Scientist: The target is the NinG protein from Burkholderia: MNRVLKMKRCRICARDFTPISSMSKVCSVPCSLEWARKLSEKKCLQESREGRKAVREARSRVKTRSDHLREAQAAFNAWVRARDEGLPCISCGRHHEGRWHAGHYRSVGSAPELRFEPLNVHLQCAPCNLYLSGNLTAYRINLIEKIGLEKVQWLETAHAPLKLTIEQIEQMKKFYRAEVRRIKKEM

The starting minibinder is: MSRRARYYLRKYRKYKRYYRYFKRAYRRKKKSGGKGAAYYLRLYKSAKRFMKRMYKKYKRLLKAA

Predicted starting complex, target first:
């Protein structure tokens, strides 16, 4: 008869128990079955994640330039919201409980060269972004206070066309996604 | 405590930190000649109002429970 092993804590029910062997991890047959179920579930979830990765990689190979730009814009907009967290709406000047947007001072339609310009995009509440045409008069007044008149005037001048390769668009997307993670980690 | 009450308490605490940060920024701008101070004055006042509103909602939910 071997020596009595030290008490262990069951990994499933958290009760103290005297193991039959030093390799015992659970206290009973019911807990052993539950442990096995959890391991199988974990493996299934990992395989699902790996499968989704493979599909994403295949779909990326057929993406259009427009698809890449849309994804990069979403990443950039998320970064703008993280950057400006805690600030009031650039247009109405109020803090809101509702949804927040990355509002462009010069729209993508009118100034596509500025669509990824950090000085051109700021935190804006949903009403101002969606229903008041961006509330651009108030936007400009508050933007001058935020970044200064010279930078606002620079935004209002003509700019060279923005020419990005798909590789550059993807690098930008990855950069802003990483920046969002860094900012949220520091909060 | 209810889920909604925890939400408002978290918002209160978050905006209390923003208020303090903006108030310190205002003080620094005032000391260095005042340029840009008006911006931070507006920011910390707006954050303070929102912070107080979140606390008031939190307290109401505690009373209702």
């Amino acid at each position: 008869m071997n020596r009595v092993l030290k008490m262990k804590r069951c990994r499933i029910c958290a009760r103290d128990f005297t193991p039959i062997s030093s390799m015992s991890k659970v206290c009973s047959v019911p807990c052993s079955l539950e442990w096995a179920r959890k391991l199988s579930e974990k493996k299934c979830l990992q395989e699902s994640r790996e499968g989704r990765k493979a599909v994403r990689e295949a779909r990326s190979r057929v993406k259009t330039r427009s698809d890449h730009l849309r994804e990069a814009q979403a990443a950039f907009n998320a970064w703008v919201r993280a950057r400006d967290e805690g600030l009031p709406c650039i247009s109405c000047g109020r803090h809101h409980e509702g949804r927040w947007h990355a509002g462009h001072y010069r729209s993508v339609g009118s100034a596509p060269e500025l669509r990824f310009e950090p000085l051109n995009v700021h935190l804006q509440c949903a009403p101002c972004n969606l229903y008041l045409s961006g509330n651009l008069t108030a936007y400009r007044i508050n933007l001058i206070e935020k970044i200064g008149l010279e930078k606002v005037q620079w935004l209002e001048t003509a700019h060279a066309p923005l020419k990005l390769t798909i590789e550059q668009i993807e690098q930008m997307k990855k950069f802003y996604r990483a920046e969002v993670r860094r900012i949220k980690k520091e909060m | 405590m209810s889920r909604r009450a925890r939400y408002y308490l978290r918002k209160y605490r978050k905006y209390k930190r923003y208020y303090r940060y903006f108030k310190r920024a205002y003080r620094r701008k005032k000391k260095s000649g005042g340029k840009g101070a008006a911006y931070y004055l507006r920011l910390y006042k707006s954050a303070k109002r929102f912070m107080k509103r979140m606390y008031k909602k939190y307290k109401r939910l505690l009373k209702a429970a």

All structures and outcomes here are computed, not measured, and real binding may differ.

The first step is R42->E/F50->Q, both in the binder's second helix. What happens?

Colleague: It ranks far lower, so the starting design remains the reference. R42 forms a salt bridge with target E145, and F50 lies against target H95, H96 and E97. The variant cannot be placed reliably, perhaps because glutamate repels E145, glutamine lacks the broad ring, or both.

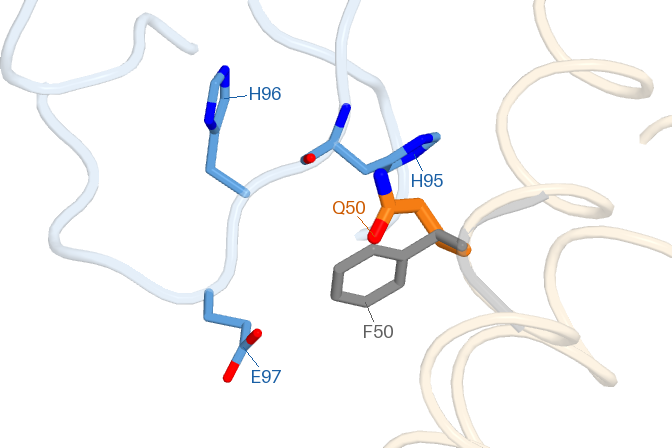
F50->Q near target H95, H96 and E97, with the variant overlaid on the earlier pose; old side chains are gray, new ones orange and target residues blue. Throughout, dashed lines are the polar contacts of just the one model drawn; a bond that most other predictions lack is treated as absent in the text.

Scientist: What about L43->A, in the same helix?

Colleague: Computed binding goes up sharply, making this the reference. Leucine touches target L87 and P88, while alanine keeps only P88. However, binder Y39 now reaches L87, and binder S46 gains a hydrogen bond to the target's H95 backbone. The smaller side chain probably lets the helix settle against this loop.

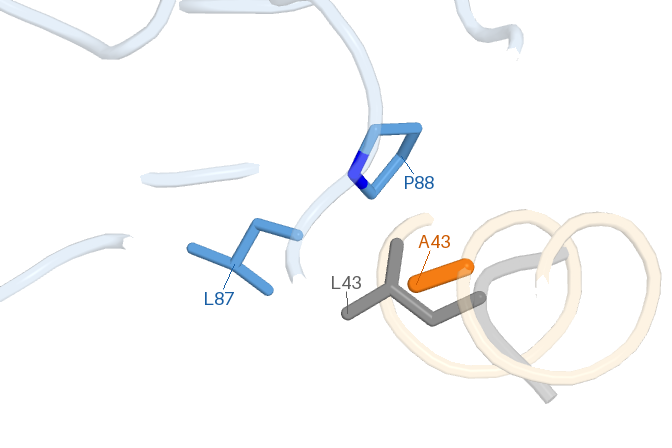
L43->A beside target L87 and P88.

Scientist: And K14->R in the first helix, together with A43->R?

Colleague: That is a much poorer predicted binder, and both are dropped. In the reference, K14 pairs with target E85 and A43 sits against P88; the variant has no dependable placement. Arginine preserves the charge at 14, so crowding at 43 seems likelier, though neither substitution is isolated.

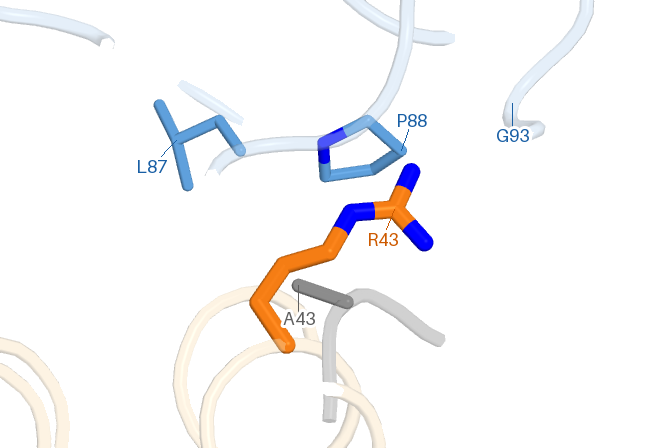
A43->R with target L87, P88 and G93.

Scientist: How does S46->M/R53->L do, along the second helix?

Colleague: It ranks far below the reference. Serine hydrogen-bonds to target H95 and the backbone of G93 and H95, and arginine also bonds to the H95 backbone. Methionine merely rests on H95, and leucine finds no lasting partner. This loop may prefer polar neighbours that satisfy its backbone.

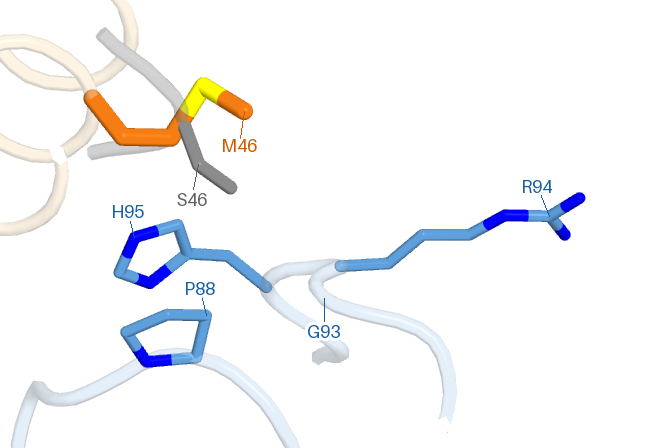
S46->M with target P88, G93, R94 and H95.

Scientist: Suppose we combine Y18->H, in the first helix, with A43->L.

Colleague: Computed binding goes down steeply, so A43 and Y18 stay. The tyrosine hydrogen-bonds to target E85 and covers E85 and G86, while the variant's position is uncertain. Restoring leucine beside target P88 undoes the earlier gain, presumably, and the shorter histidine may add to the loss.

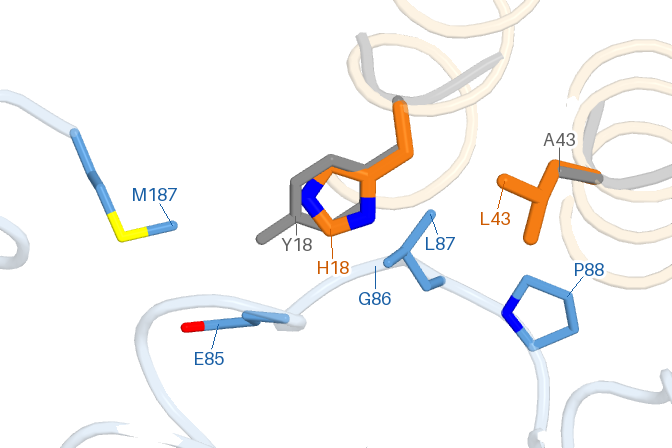
Y18->H/A43->L near target E85, G86, L87, P88 and M187, overlaid on the earlier pose.

Scientist: What comes of Y8->H/Y18->R, both in the first helix?

Colleague: The pair ranks much lower and is discarded. Y8 hydrogen-bonds to target E97, which histidine only grazes. R18 bonds to the backbone of target R83 and E85 and touches E85, G86 and M187. But binder Y39 leaves target L87, and S46 loses its bonds to the target backbone, so the new contacts may come at the second helix's expense.

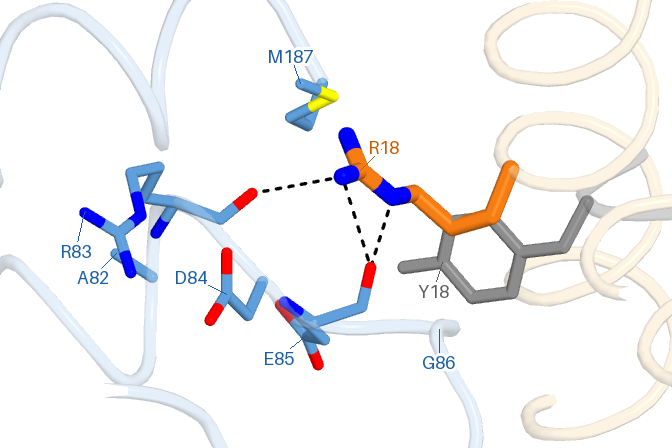
Y18->R among target A82, R83, D84, E85, G86 and M187.

Scientist: Next is K35->V in the connecting loop, with Y39->F just beyond it.

Colleague: This is a better predicted binder and becomes the reference. Lysine has no steady partner, whereas valine meets target I147 and G148. Phenylalanine keeps the tyrosine's contacts with target L87, E145 and K146, and binder G36 gains a backbone hydrogen bond to E145. Nonpolar groups plausibly suit this patch, although S46 loses its backbone bonds and the credit cannot be divided.

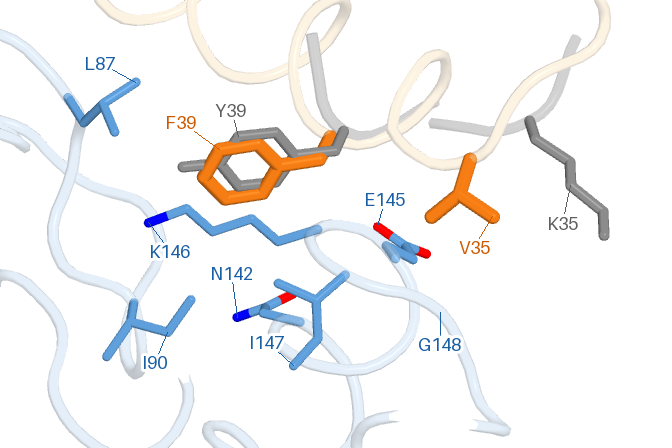
K35->V/Y39->F with target L87, I90, N142, E145, K146, I147 and G148.

Scientist: And Y40->F/S46->R, in the second helix?

Colleague: Computed binding goes down a long way, leaving the reference unchanged. F40 keeps the contact with target L87 and adds K146, and R46 still hydrogen-bonds to H95. Yet binder K14, Y15 and G36 lose their links to target E85, H95 and E145, respectively. The long arginine may shift the binder, despite new contacts near the end of the target chain.

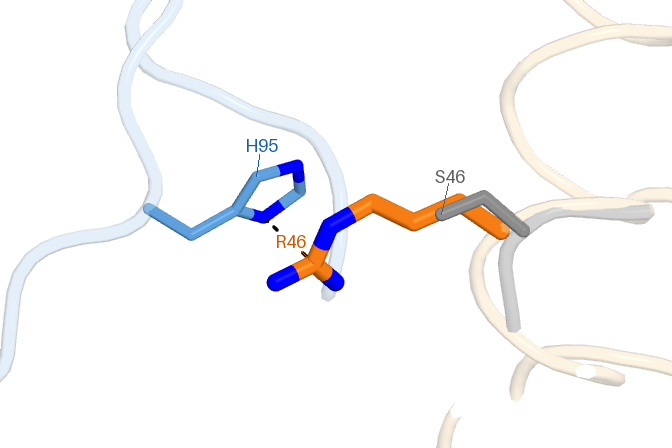
S46->R beside target H95, with the old binder overlaid on the new pose.

Scientist: What does R53->Y do alone?

Colleague: It ranks about level, and R53 is kept. Arginine now only brushes target H95. Tyrosine rests against target E97 and hydrogen-bonds to it, while binder Y18 loses target M187. An added hydrogen bond need not bring a net gain.

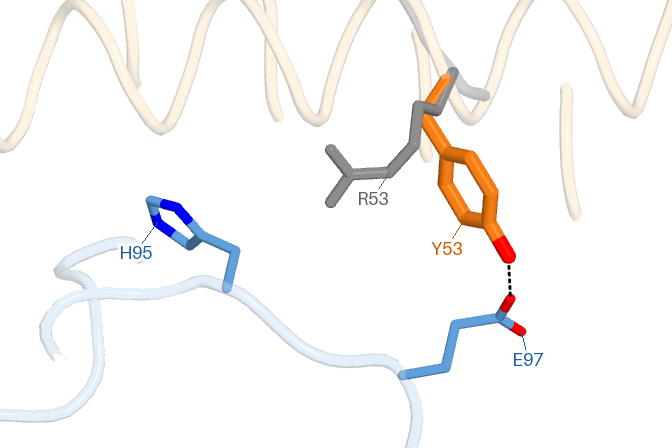
R53->Y with target H95 and E97.

Scientist: How about F22->Y in the first helix and G34->A in the loop?

Colleague: Computed binding goes up, and both join the reference. Tyrosine keeps the ring on target G86 and L87, and adds contact with E85 and a hydrogen bond to its backbone, though the K14 salt bridge to E85 disappears. Position 34 has no steady target contact either way. The hydroxyl is a plausible cause, but alanine could also stiffen the loop.

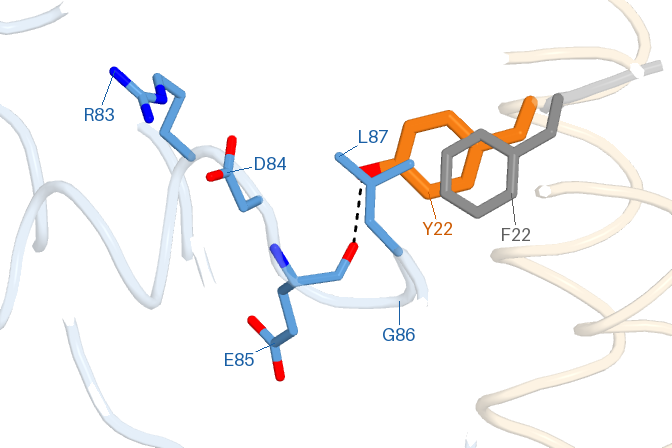
F22->Y with target R83, D84, E85, G86 and L87.

Scientist: What follows from Y18->L/F50->W, one in each helix?

Colleague: A far poorer predicted binder, so we keep neither. Leucine still touches target E85 but loses the hydrogen bond, along with G86 and M187. Tryptophan retains target H95 but not H96 or E97, and binder A43 and M54 lose their contacts. Shape seems to matter here beyond hydrophobicity.

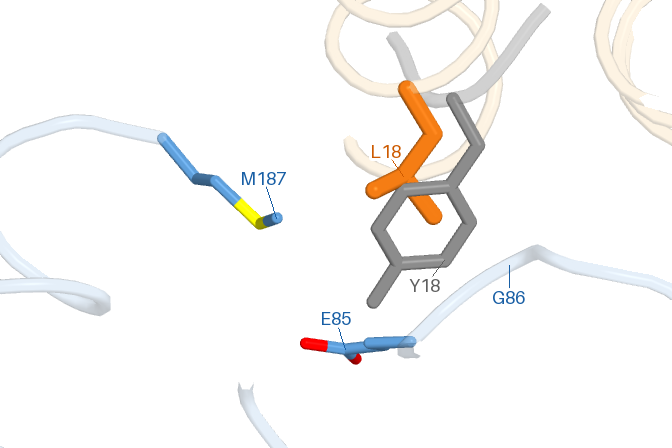
Y18->L near target E85, G86 and M187.

Scientist: And Y22->Q/F39->I, on either side of the loop?

Colleague: It ranks far lower and is set aside, with no trustworthy placement on the target. In the reference, Y22 covers target E85 to L87, and F39 touches L87, I90, E145 and K146. Removing both rings probably strips away much of the packing around L87.

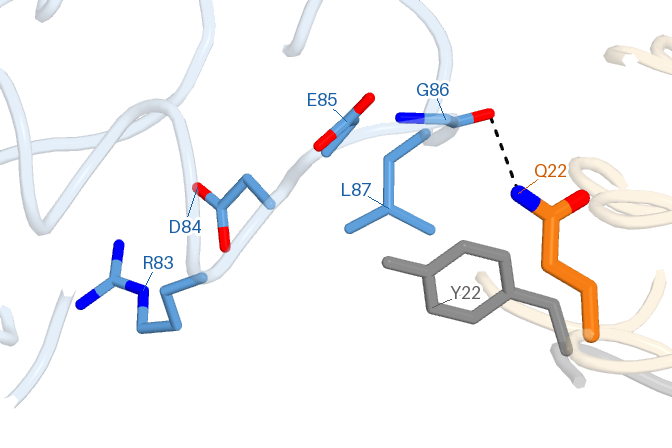
Y22->Q with target R83, D84, E85, G86 and L87.

Scientist: What about K31->R, late in the first helix, with R42->K?

Colleague: Computed binding is essentially unchanged, and the reference stands. Neither residue at 31 engages the target steadily. K42 gives up arginine's hydrogen bond to target N142 but keeps the salt bridge with E145, suggesting that the positive charge matters more.

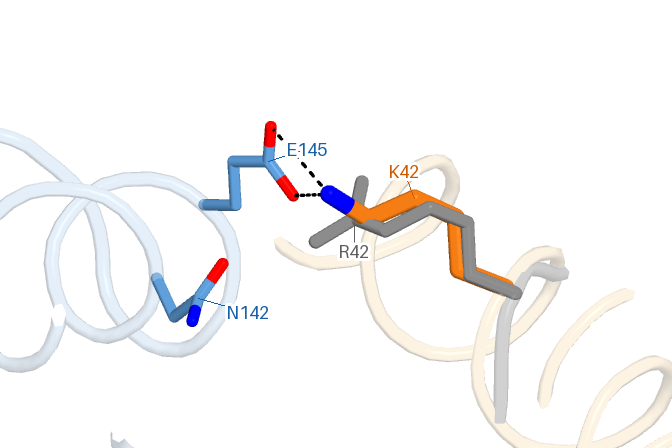
R42->K beside target N142 and E145.

Scientist: How do the neighbours S46->H/A47->L fare?

Colleague: They make a much poorer predicted binder and are not kept. Histidine replaces serine's hydrogen bond to target H95 with simple contact, and leucine presses on H95, which alanine hardly reaches. Binder Y15 and F50 lose H95, and A43 loses target P88. The added bulk probably props the helix away.

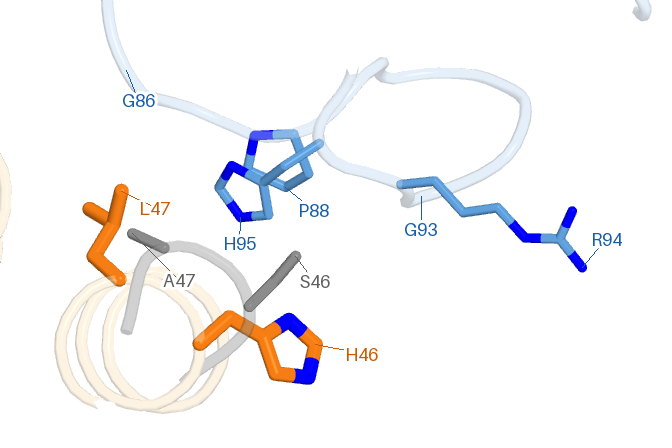
S46->H/A47->L with target G86, P88, G93, R94 and H95.

Scientist: What if Y22->Q is paired with M54->H, in the second helix?

Colleague: It ranks lower, so the reference holds. Glutamine keeps only target L87, losing the backbone hydrogen bond, and histidine scarcely reaches target E97, where methionine rests. Binder F50 loses H96 and E97, and new salt bridges from binder K11 and K14 to E97 apparently do not compensate. The drop is milder than with Y22->Q/F39->I, hinting that F39 matters, though the accompanying substitutions differ.

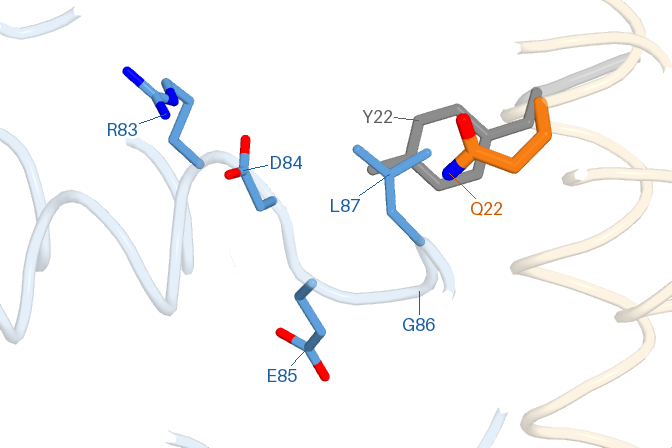
Y22->Q near target R83, D84, E85, G86 and L87.

Scientist: And V35->F in the loop, with F50->L?

Colleague: Computed binding goes down sharply, and both are dropped. F35 touches target G148 as well as valine's partner I147, but L50 keeps only target H95. Binder M54 and K57 lose target E97, which turns to binder K11, K14 and Y15. Losing the ring at 50 may rearrange that end, although F35 could contribute.

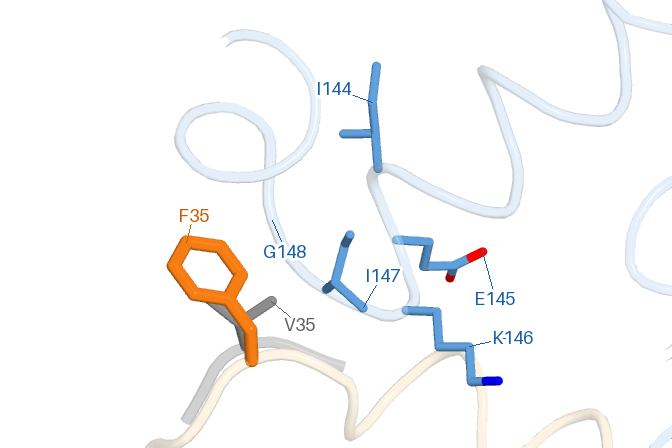
V35->F with target I144, E145, K146, I147 and G148.

Scientist: Which design comes out best overall?

Colleague: The one carrying F22->Y/G34->A/K35->V/Y39->F/L43->A. It ranks far higher than the start, with a confidently predicted interface: MSRRARYYLRKYRKYKRYYRYYKRAYRRKKKSGAVGAAFYLRAYKSAKRFMKRMYKKYKRLLKAA

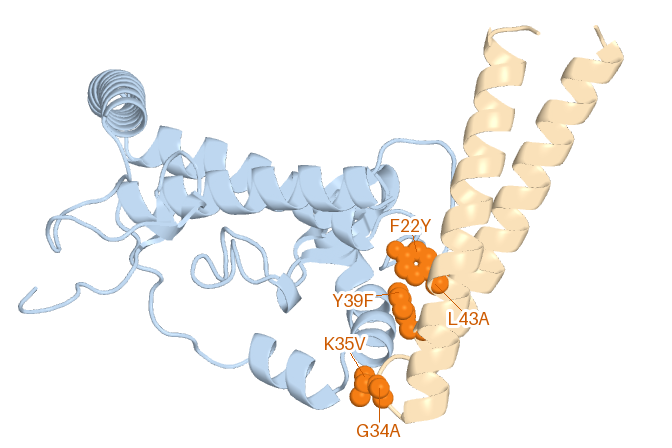
The final complex, with the target pale blue, the binder pale orange and side chains that differ from the start as orange spheres.

Scientist: So what does this target want from a binder?

Colleague: The predictions favor aromatic rings around the target's E85 to P88 loop: tyrosines at binder positions 18 and 22, hydrogen-bonding to E85, and phenylalanine at 39, beside Y40 on L87. They also favor valine at 35 against target I147, and a positive charge at 42 for target E145. Phenylalanine at 50 spans target H95 to E97, supported by binder Y15, M54 and K57.

Where the second helix passes target P88 and H95, small residues fare best: alanine at 43 and 47, and serine at 46. Avoid bulk there, a negative charge at 42, and replacing the rings at 18, 22, 39 or 50 in the ways tried. Positions 31 and 53 look more tolerant. Alanine at 43 is the clearest lesson, since most of the others rest on paired substitutions.